A phenylalanine on one of the target's helices is the most distinctive residue of this site, a large aromatic ring in a surface that also takes in strands and proline-rich loops. The target was a DUF4440 domain-containing protein from Paramuricea clavata, and the binder was a helical minibinder of 94 residues.

Target sequence: MADVKAELQSRVAKLGECFVDKKPEEIINFYTDDCRVLPPGAPAVQGKEALKAFFGAMMKFVEKVDKVENNVLEIISMDGDLATSMNTDTTYDADGKIVVTNKSLTVWKKVDGLWQIHWTAWNGDKAAPTPA

Starting binder sequence: SEDLENAEKAMISGNFSVALMFFEKILDRIEKEGKEEEYQDVLEGILGILKFLAITDPEIKKILEEIKKKVDNGEKVSVSELKKAVEALQKAIS

The two are predicted to dock like this:
Amino acid sequence: MADVKAELQSRVAKLGECFVDKKPEEIINFYTDDCRVLPPGAPAVQGKEALKAFFGAMMKFVEKVDKVENNVLEIISMDGDLATSMNTDTTYDADGKIVVTNKSLTVWKKVDGLWQIHWTAWNGDKAAPTPA
Amino acid sequence: SEDLENAEKAMISGNFSVALMFFEKILDRIEKEGKEEEYQDVLEGILGILKFLAITDPEIKKILEEIKKKVDNGEKVSVSELKKAVEALQKAIS
């Protein structure tokens, strides 16, 4: 249990580094081939190819993200090659200011000895500002 | 710009309906200032996000795929075509 949490924590920390480095081809390697990513207010992103395109498009807007802090707060359930966790993530700009804080529910699947993100759904802790 | 930062925040938090509102402001400014060629990376990013948002709307999806085809054939991303797609998506989501 504690060993799995530490392993998942190491995985999400490395994922955060890839987001900062804007490497969508490396980011998708943290996901299963048949993954699903479930943003609020948008259709599901299904599979690695769609995910690569999705993150690639988003990254054309991400200019000054300096740090992404990912935390596995709790493993909710675990059975064989499946685990479910509650995670948080916080994005910081170069001035150390918080840009966004998110929470997520993540289903992990162990593939060839390595835990990969199988399904994840996230949303922000705060409503985004709307245009005037 | 502030609109780009706010679109970024909205997308990172998964608030794509809000991101669409900021895309509209970004597109209006680029068109008004005549900076379409200077912002092609941003316009390609908007196109990619719109394509994902339109996955459940076959008519808008087709329009966006036609824009993508033109861009793949060497054309610049058109601000006026993207503005029409943003407006259509906002109406479909509302």
């Amino acid at each position: 249990m504690a060993d799995v949490k530490a392993e998942l924590q190491s995985r999400v920390a490395k994922l955060g580094e890839c987001f900062v480095d804007k490497k969508p081809e490396e980011i998708i390697n943290f996901y299963t081939d048949d993954c699903r990513v479930l943003p609020p207010g948008a259709p599901a992103v299904q599979g690695k190819e769609a995910l690569k395109a999705f993150f690639g498009a988003m990254m054309k807007f991400v200019e000054k993200v300096d740090k992404v802090e990912n935390n596995v707060l709790e493993i909710i359930s675990m059975d064989g090659d499946l685990a479910t966790s509650m995670n948080t993530d916080t994005t910081y700009d170069a001035d150390g200011k918080i840009v966004v804080t998110n929470k997520s529910l993540t289903v992990w699947k162990k593939v060839d000895g390595l835990w990969q993100i199988h399904w994840t759904a996230w949303n922000g802790d705060k409503a985004a500002p709307t245009p005037a | 710009s502030e609109d780009l930062e706010n679109a970024e925040k909205a997308m990172i938090s998964g608030n794509f309906s809000v991101a669409l509102m900021f895309f509209e402001k970004i597109l209006d400014r680029i068109e008004k200032e005549g900076k379409e060629e200077e912002y092609q990376d941003v316009l390609e990013g908007i196109l990619g996000i719109l394509k994902f948002l339109a996955i459940t709307d076959p008519e808008i999806k087709k329009i966006l795929e036609e824009i993508k085809k033109k861009v793949d054939n060497g054309e610049k991303v058109s601000v006026s075509e993207l503005k029409k797609a943003v407006e259509a998506l906002q109406k479909a989501i509302s």

All structures and binding outcomes here were predicted in silico, and none was measured. Each candidate carried mutations in the binder and was compared with the reference, the best design up to that point.

## Candidate 1: M11Y

Met11, in the binder's first helix, lay against target Phe61. M11Y was annotated as strongly affinity-reducing in the prediction and was discarded. The model could not place the mutant reliably, leaving no new contacts to inspect. A rigid, hydroxyl-bearing ring may not have fitted where the flexible methionine did.

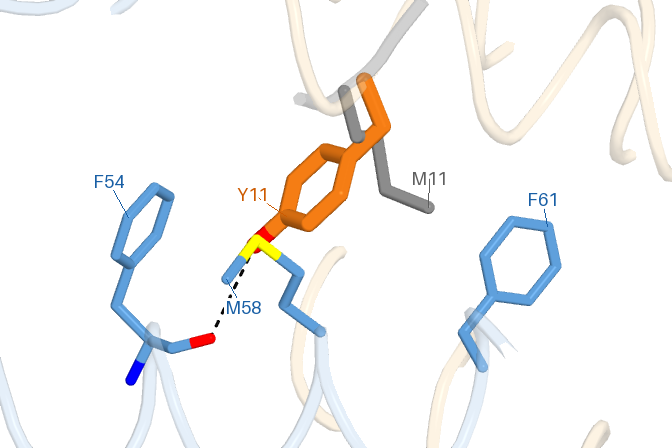
M11Y near target Phe54, Met58 and Phe61, with the old side chain in gray, the new one in orange and target residues in blue. Here and below, any dashes link polar atoms that lie close in one sampled model; some don't hold up in repeat predictions, and the text doesn't count them.

## Candidate 2: F22V, L53V, I93M

Binder Phe22, in helix 2, rested on target Pro129, Thr130 and Pro131. Leu53, in helix 3, grazed target Ala42 and Pro43, while Ile93, in helix 5, had no stable contact. In silico, the three mutations lowered affinity, and the reference stayed. No dependable binding arrangement emerged, and the loss could not be assigned to any one of them.

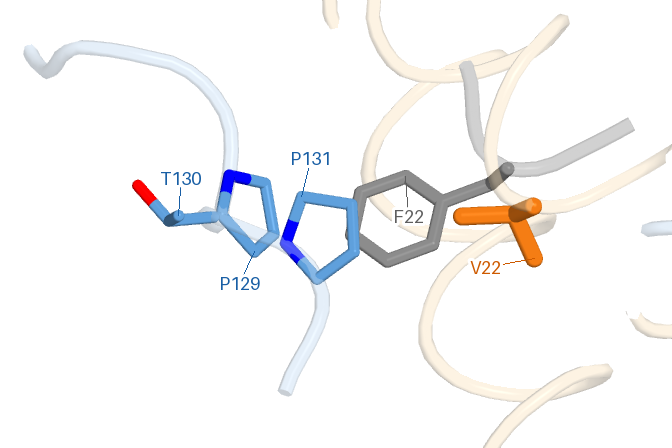
F22V beside target Pro129, Thr130 and Pro131.

## Candidate 3: G14P

Gly14, in the loop after the binder's first helix, only brushed target Pro40 and Trp122. Incorporating G14P was predicted to leave affinity about the same, so it was not kept. The proline nestled against target Pro40, Met58 and Trp122, but binder Lys9 left target Val99 and binder Phe16 left target Pro39. The gains and losses may have cancelled.

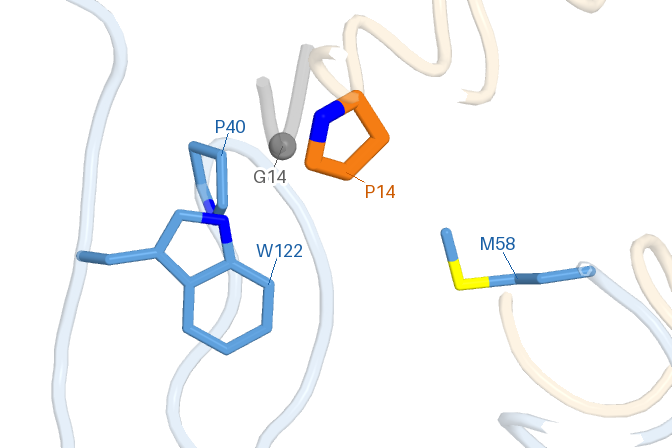
G14P with target Pro40, Met58 and Trp122.

## Candidate 4: K9R, V18P, F23L

Binder Lys9, in helix 1, touched target Val99. In helix 2, Val18 met target Ala128 and Phe23 met target Phe61. Benchmarked against the reference, this variant ranked about equally for predicted binding and was set aside. Each new side chain kept its predecessor's partner, which suggested that these contacts tolerated some variety in shape.

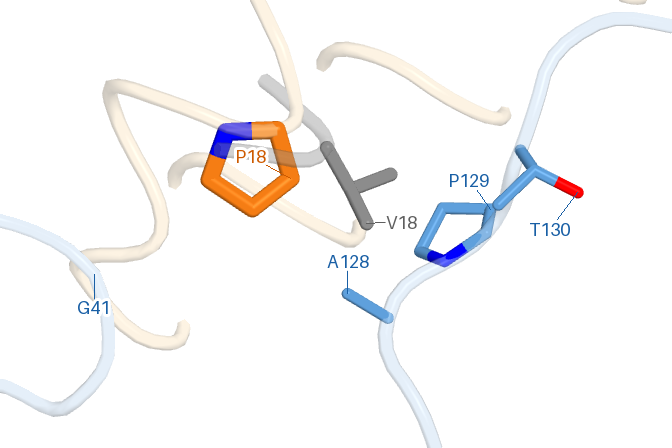
V18P near target Gly41, Ala128, Pro129 and Thr130.

## Candidate 5: L53I

Binder Leu53 made only glancing contact with target Ala42 and Pro43. Given L53I alone, predicted binding dropped, and the mutation was rejected. The model found no convincing complex. Isoleucine, like the valine in candidate 2, branches close to the backbone and suits a helix less well than leucine, so both may have disturbed helix 3 or its packing.

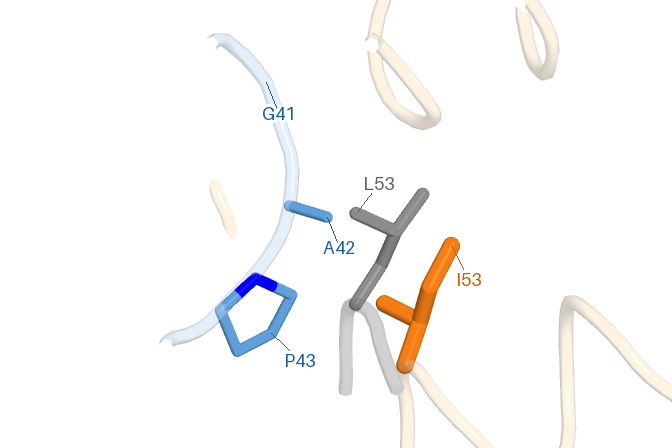
L53I next to target Gly41, Ala42 and Pro43.

## Candidate 6: E44M

Glu44, in binder helix 3, formed a salt bridge with target Lys60. E44M was annotated as affinity-neutral in the prediction and was not carried forward. The uncharged methionine scarcely reached the lysine. The bridge therefore seemed to contribute little, as is common for charge pairs open to water.

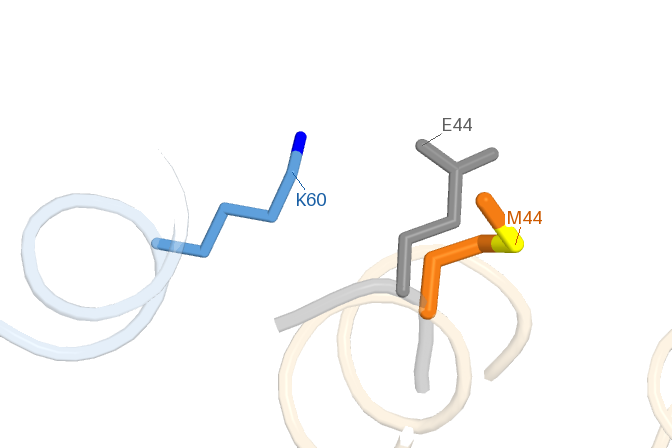
E44M opposite target Lys60.

## Candidate 7: I12K

Ile12, in binder helix 1, sat against target Val100 and made backbone-mediated hydrogen bonds with target Asn102 and Trp122. In silico, I12K did not appreciably alter affinity, and isoleucine stayed. Lysine preserved all these interactions, probably because its long hydrocarbon stem could cover the valine and the hydrogen bonds did not need a particular side chain.

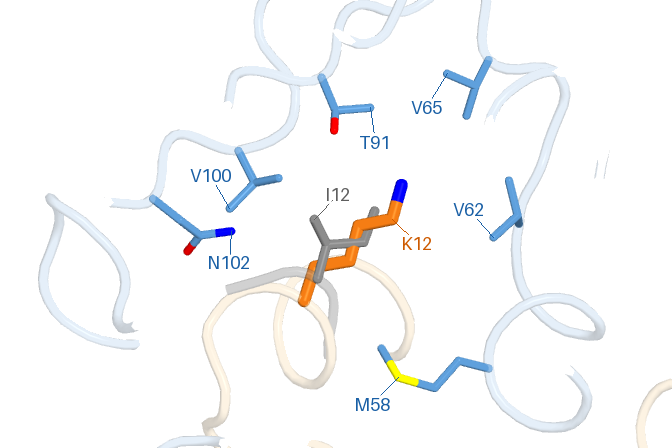
I12K among target Met58, Val62, Val65, Thr91, Val100 and Asn102.

## Candidate 8: M21W, F22N

In binder helix 2, Met21 touched target Pro131, and Phe22 lay along target Pro129 to Pro131. Incorporating M21W and F22N was predicted to boost affinity, and this candidate became the reference. Trp21 lay against Pro131, Asn22 had no lasting target contact, and binder Met11 picked up target Met58. A broad indole ring is a good partner for proline, which might explain the gain, but neither mutation was tested alone. The ring at position 22 was evidently dispensable in this setting.

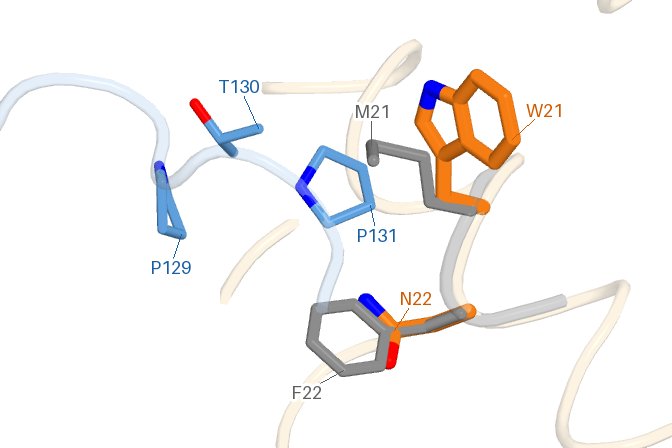
M21W and F22N alongside target Pro129, Thr130 and Pro131.

## Candidate 9: T56V

Thr56, in binder helix 3, had no consistent contact with the target. Against the reference, T56V ranked lower for predicted binding and was dropped. Valine made no stable contact either, but the distant backbone hydrogen bond between binder Ser13 and target Gly124 disappeared. The local contacts did not explain the result.

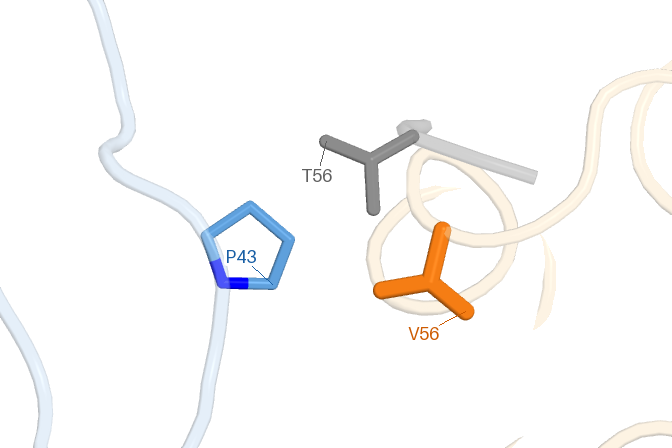
T56V near target Pro43.

## Candidate 10: I12F, F16H

Binder Ile12 touched target Val100 and hydrogen-bonded through the backbone with target Asn102 and Trp122. Phe16, in helix 2, had lain against target Pro39, Ala42 and Phe54 in the starting design. With I12F and F16H, predicted binding fell sharply, and both were discarded. No trustworthy complex was obtained. A rigid ring may have crowded a spot that accepted flexible lysine, or the more polar histidine may have suited a nonpolar patch poorly.

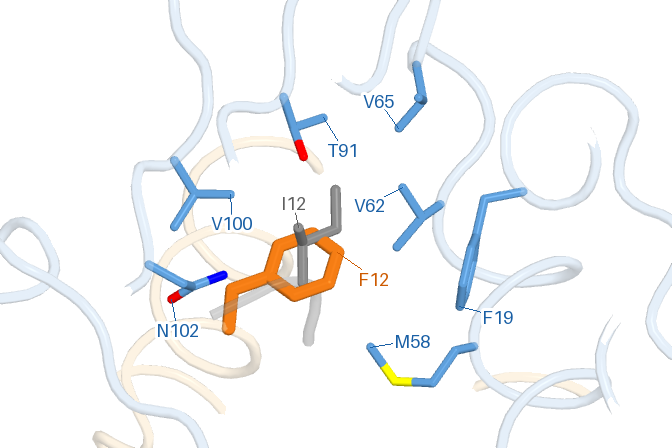
I12F among target Phe19, Met58, Val62, Val65, Thr91, Val100 and Asn102.

## Candidate 11: E5K, I46T, F52I

Glu5, in binder helix 1, formed a salt bridge with target Lys64. In helix 3, Ile46 touched target Phe61, and Phe52 spanned target Pro39, Ala42, Pro43, Val45 and Phe54. The set was annotated as affinity-reducing in the prediction and was not kept. Lys5 lost contact, Thr46 only skimmed Phe61, and Ile52 retained just Phe54. Charge reversal and the two smaller side chains were all plausible contributors.

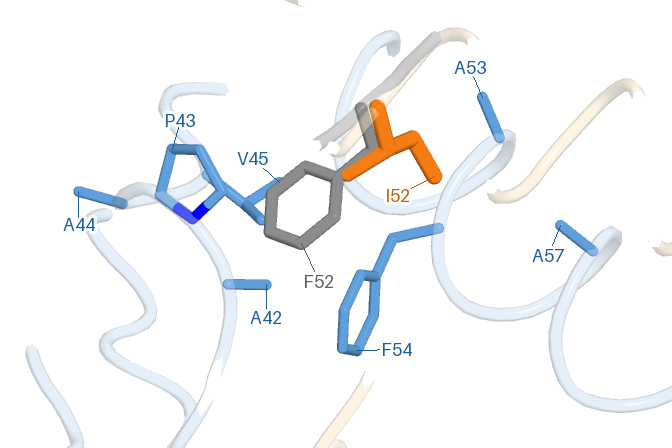
F52I facing target Ala42, Pro43, Val45, Phe54 and Ala57.

## Candidate 12: K25A

Lys25, in binder helix 2, had started out touching target Pro131 but had no stable contact in the current reference. In silico, K25A raised affinity, making this the new reference. Alanine itself only grazed Pro131, but binder Asn22 now met that proline, and binder Asn6 and Lys9 reached target Pro129. Removing a long, charged side chain may have let the target's tail settle closer. The gain came despite losing the salt bridge from binder Glu44 to target Lys60.

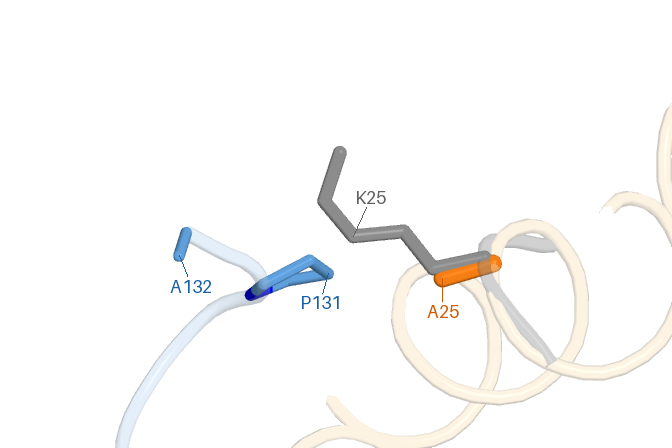
K25A beside target Pro131 and Ala132.

## Candidate 13: S13A

Ser13, at the end of binder helix 1, shared a backbone-to-backbone hydrogen bond with target Gly124. Incorporating S13A was predicted to reduce affinity, so the reference stood. Alanine leaned on target Val100 instead, while binder Asn6 and Lys9 lost target Pro129. Since the original bond did not use the serine hydroxyl, the cost probably came from how the helix sat in this particular design.

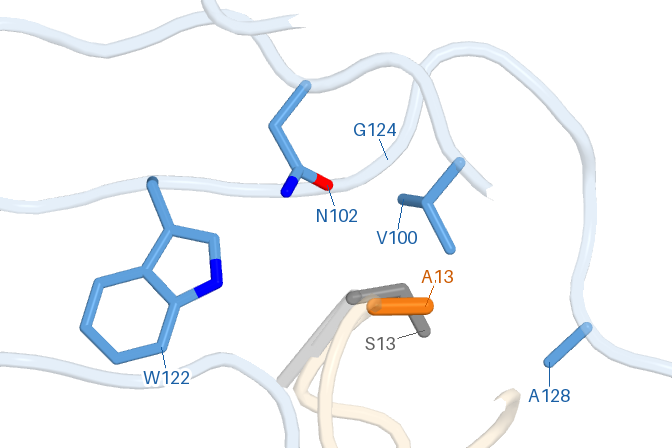
S13A near target Val100, Asn102, Trp122, Gly124 and Ala128.

## Candidate 14: I55L

Ile55, in binder helix 3, rested on target Pro43. Compared with the reference, I55L ranked about level for predicted binding and was not adopted. Leucine kept the proline contact, and its binder neighbours Leu53 and Thr56 met target Ala42 and Pro43, respectively. Either isomer apparently supplied enough nonpolar surface here.

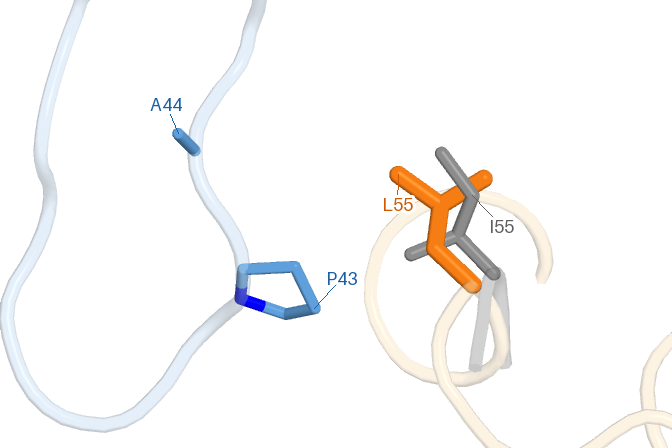
I55L next to target Pro43 and Ala44.

## Candidate 15: E36D

Glu36, in a binder loop, made no steady contact with the target. Given E36D, predicted binding stayed level, and the reference was unchanged. Aspartate also stayed clear of the target, so little effect from this charge-preserving swap was unsurprising. Elsewhere, target Lys60 exchanged its salt-bridge partner from binder Asp41 to Glu44.

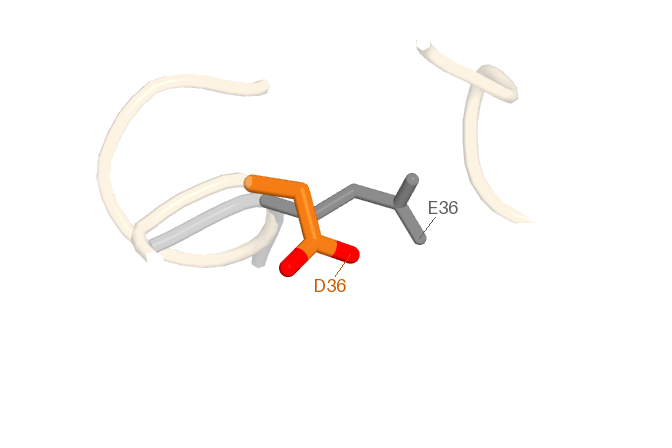
E36D, with no target residue close enough to be drawn.

## Candidate 16: S13A, I26V

Binder Ser13 was backbone-bonded to target Gly124, and Ile26, in helix 2, lightly touched target Phe61. The pair was annotated as strongly affinity-reducing in the prediction and was rejected. Ala13 met target Val100 and made a backbone hydrogen bond to target Trp122, while Val26 fell out of contact. Because S13A alone had cost less on the same reference, I26V probably added to the loss, perhaps by loosening the packing around Phe61.

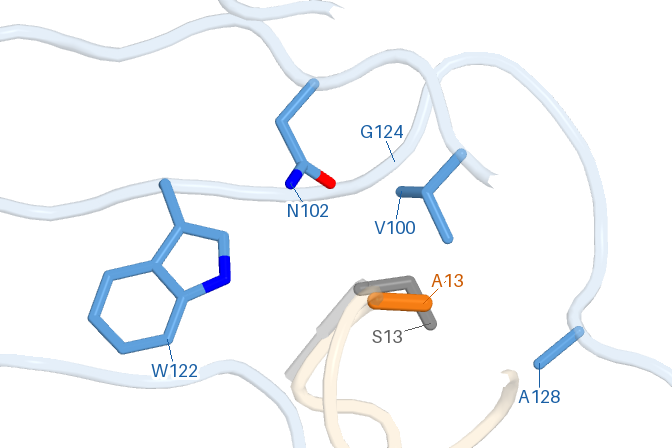
S13A with target Val100, Asn102, Trp122, Gly124 and Ala128.

## Candidate 17: E8Q, F23Y, F52I

Glu8, in binder helix 1, lay along target Phe61 to Lys64 and hydrogen-bonded to the backbone of target Glu63 and Lys64. Binder Phe23 touched target Phe61, and Phe52 covered target Pro39, Ala42, Pro43, Val45 and Phe54. In silico, the three mutations lowered affinity, and none was kept. The binder shifted on the target: Gln8 retained only Phe61, Tyr23 hardly reached it, and Ile52 touched Phe54 and Ala57. As in candidate 11, F52I accompanied a shrunken contact patch, although its own share of the loss remained unknown.

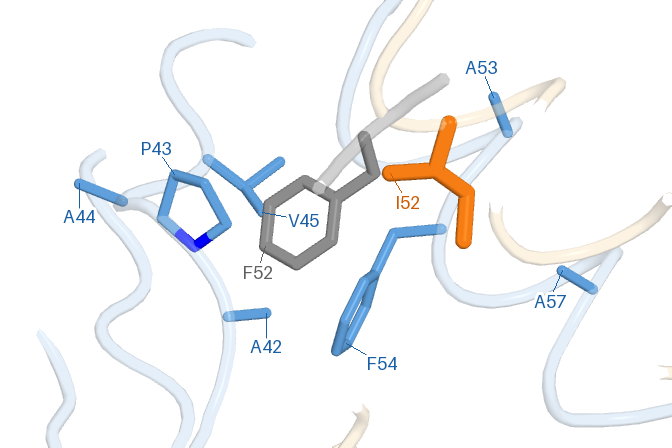
F52I near target Ala42, Pro43, Val45, Ala53, Phe54 and Ala57.

## Candidate 18: L4Y, S13A, L64A

In the reference, neither binder Leu4, in helix 1, nor binder Leu64, in helix 4, had a stable target contact. Ser13 held its backbone bond to target Gly124. Incorporating L4Y, S13A and L64A was predicted to boost affinity greatly, and all three were carried forward.

Tyr4 lay against target Phe61, Ala13 made a backbone hydrogen bond to target Trp122, and Ala64 stayed off the interface. Binder Ile12 also reached Phe61, and Glu8 replaced Glu5 in the salt bridge with target Lys64. The new aromatic pairing was a plausible source of the gain, but it was not isolated. S13A had been unfavorable alone, so it was either outweighed here or behaved differently alongside the other mutations.

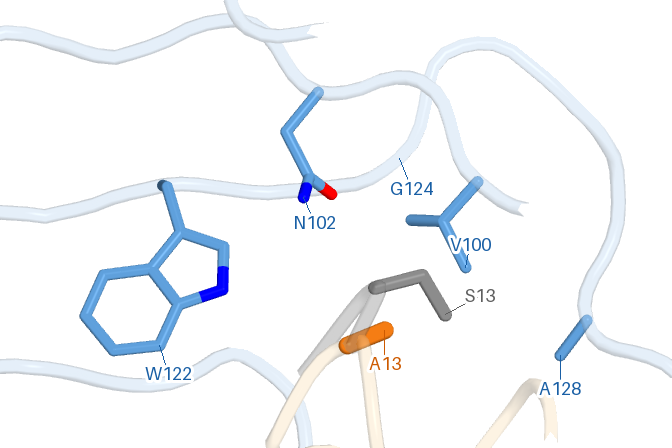
S13A in the vicinity of target Val100, Asn102, Trp122, Gly124 and Ala128.

## The resulting design

Candidate 18 was the best overall, with far better predicted binding than the start and a confidently modelled interface. It carried L4Y, S13A, M21W, F22N, K25A and L64A.

Final binder sequence: SEDYENAEKAMIAGNFSVALWNFEAILDRIEKEGKEEEYQDVLEGILGILKFLAITDPEIKKIAEEIKKKVDNGEKVSVSELKKAVEALQKAIS

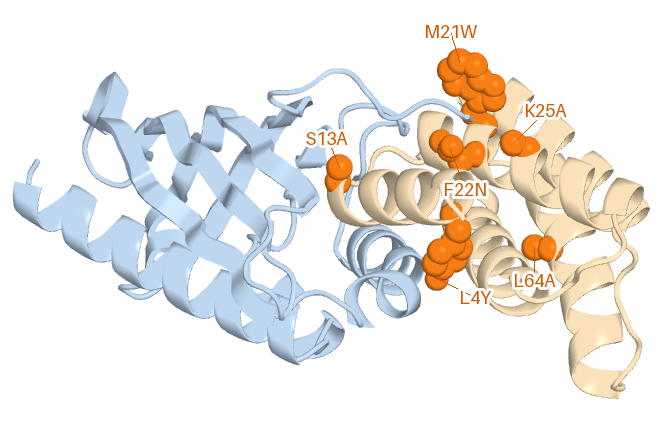
The whole final complex, with the target in pale blue, the binder in pale orange and side chains that differ from the start as orange spheres.

## What the predictions favored

The predictions favored surrounding target Phe61 with aromatic and aliphatic side chains, here binder Tyr4, Met11, Ile12 and Phe23, with Glu8 alongside pairing with target Lys64. Position 12 also reached target Val100 and had earlier tolerated lysine. Around target Phe54, the best design kept phenylalanines at binder positions 16 and 52; every candidate replacing either had weaker predicted binding, though always with other mutations present. Backbone hydrogen bonds to target Gly41 and Trp122 supplemented this packing.

Along the target's tail, Pro129 to Pro131, the favored combination was a broad aromatic at binder position 21, asparagine at 22 and a small alanine at 25. The salt bridge from binder Glu44 to target Lys60 appeared optional.

The predictions argued against tyrosine at binder position 11, beta-branched residues at 53, valine at 56 and probably valine at 26. Alanine at 13 was favored only in the company of Tyr4 and Ala64.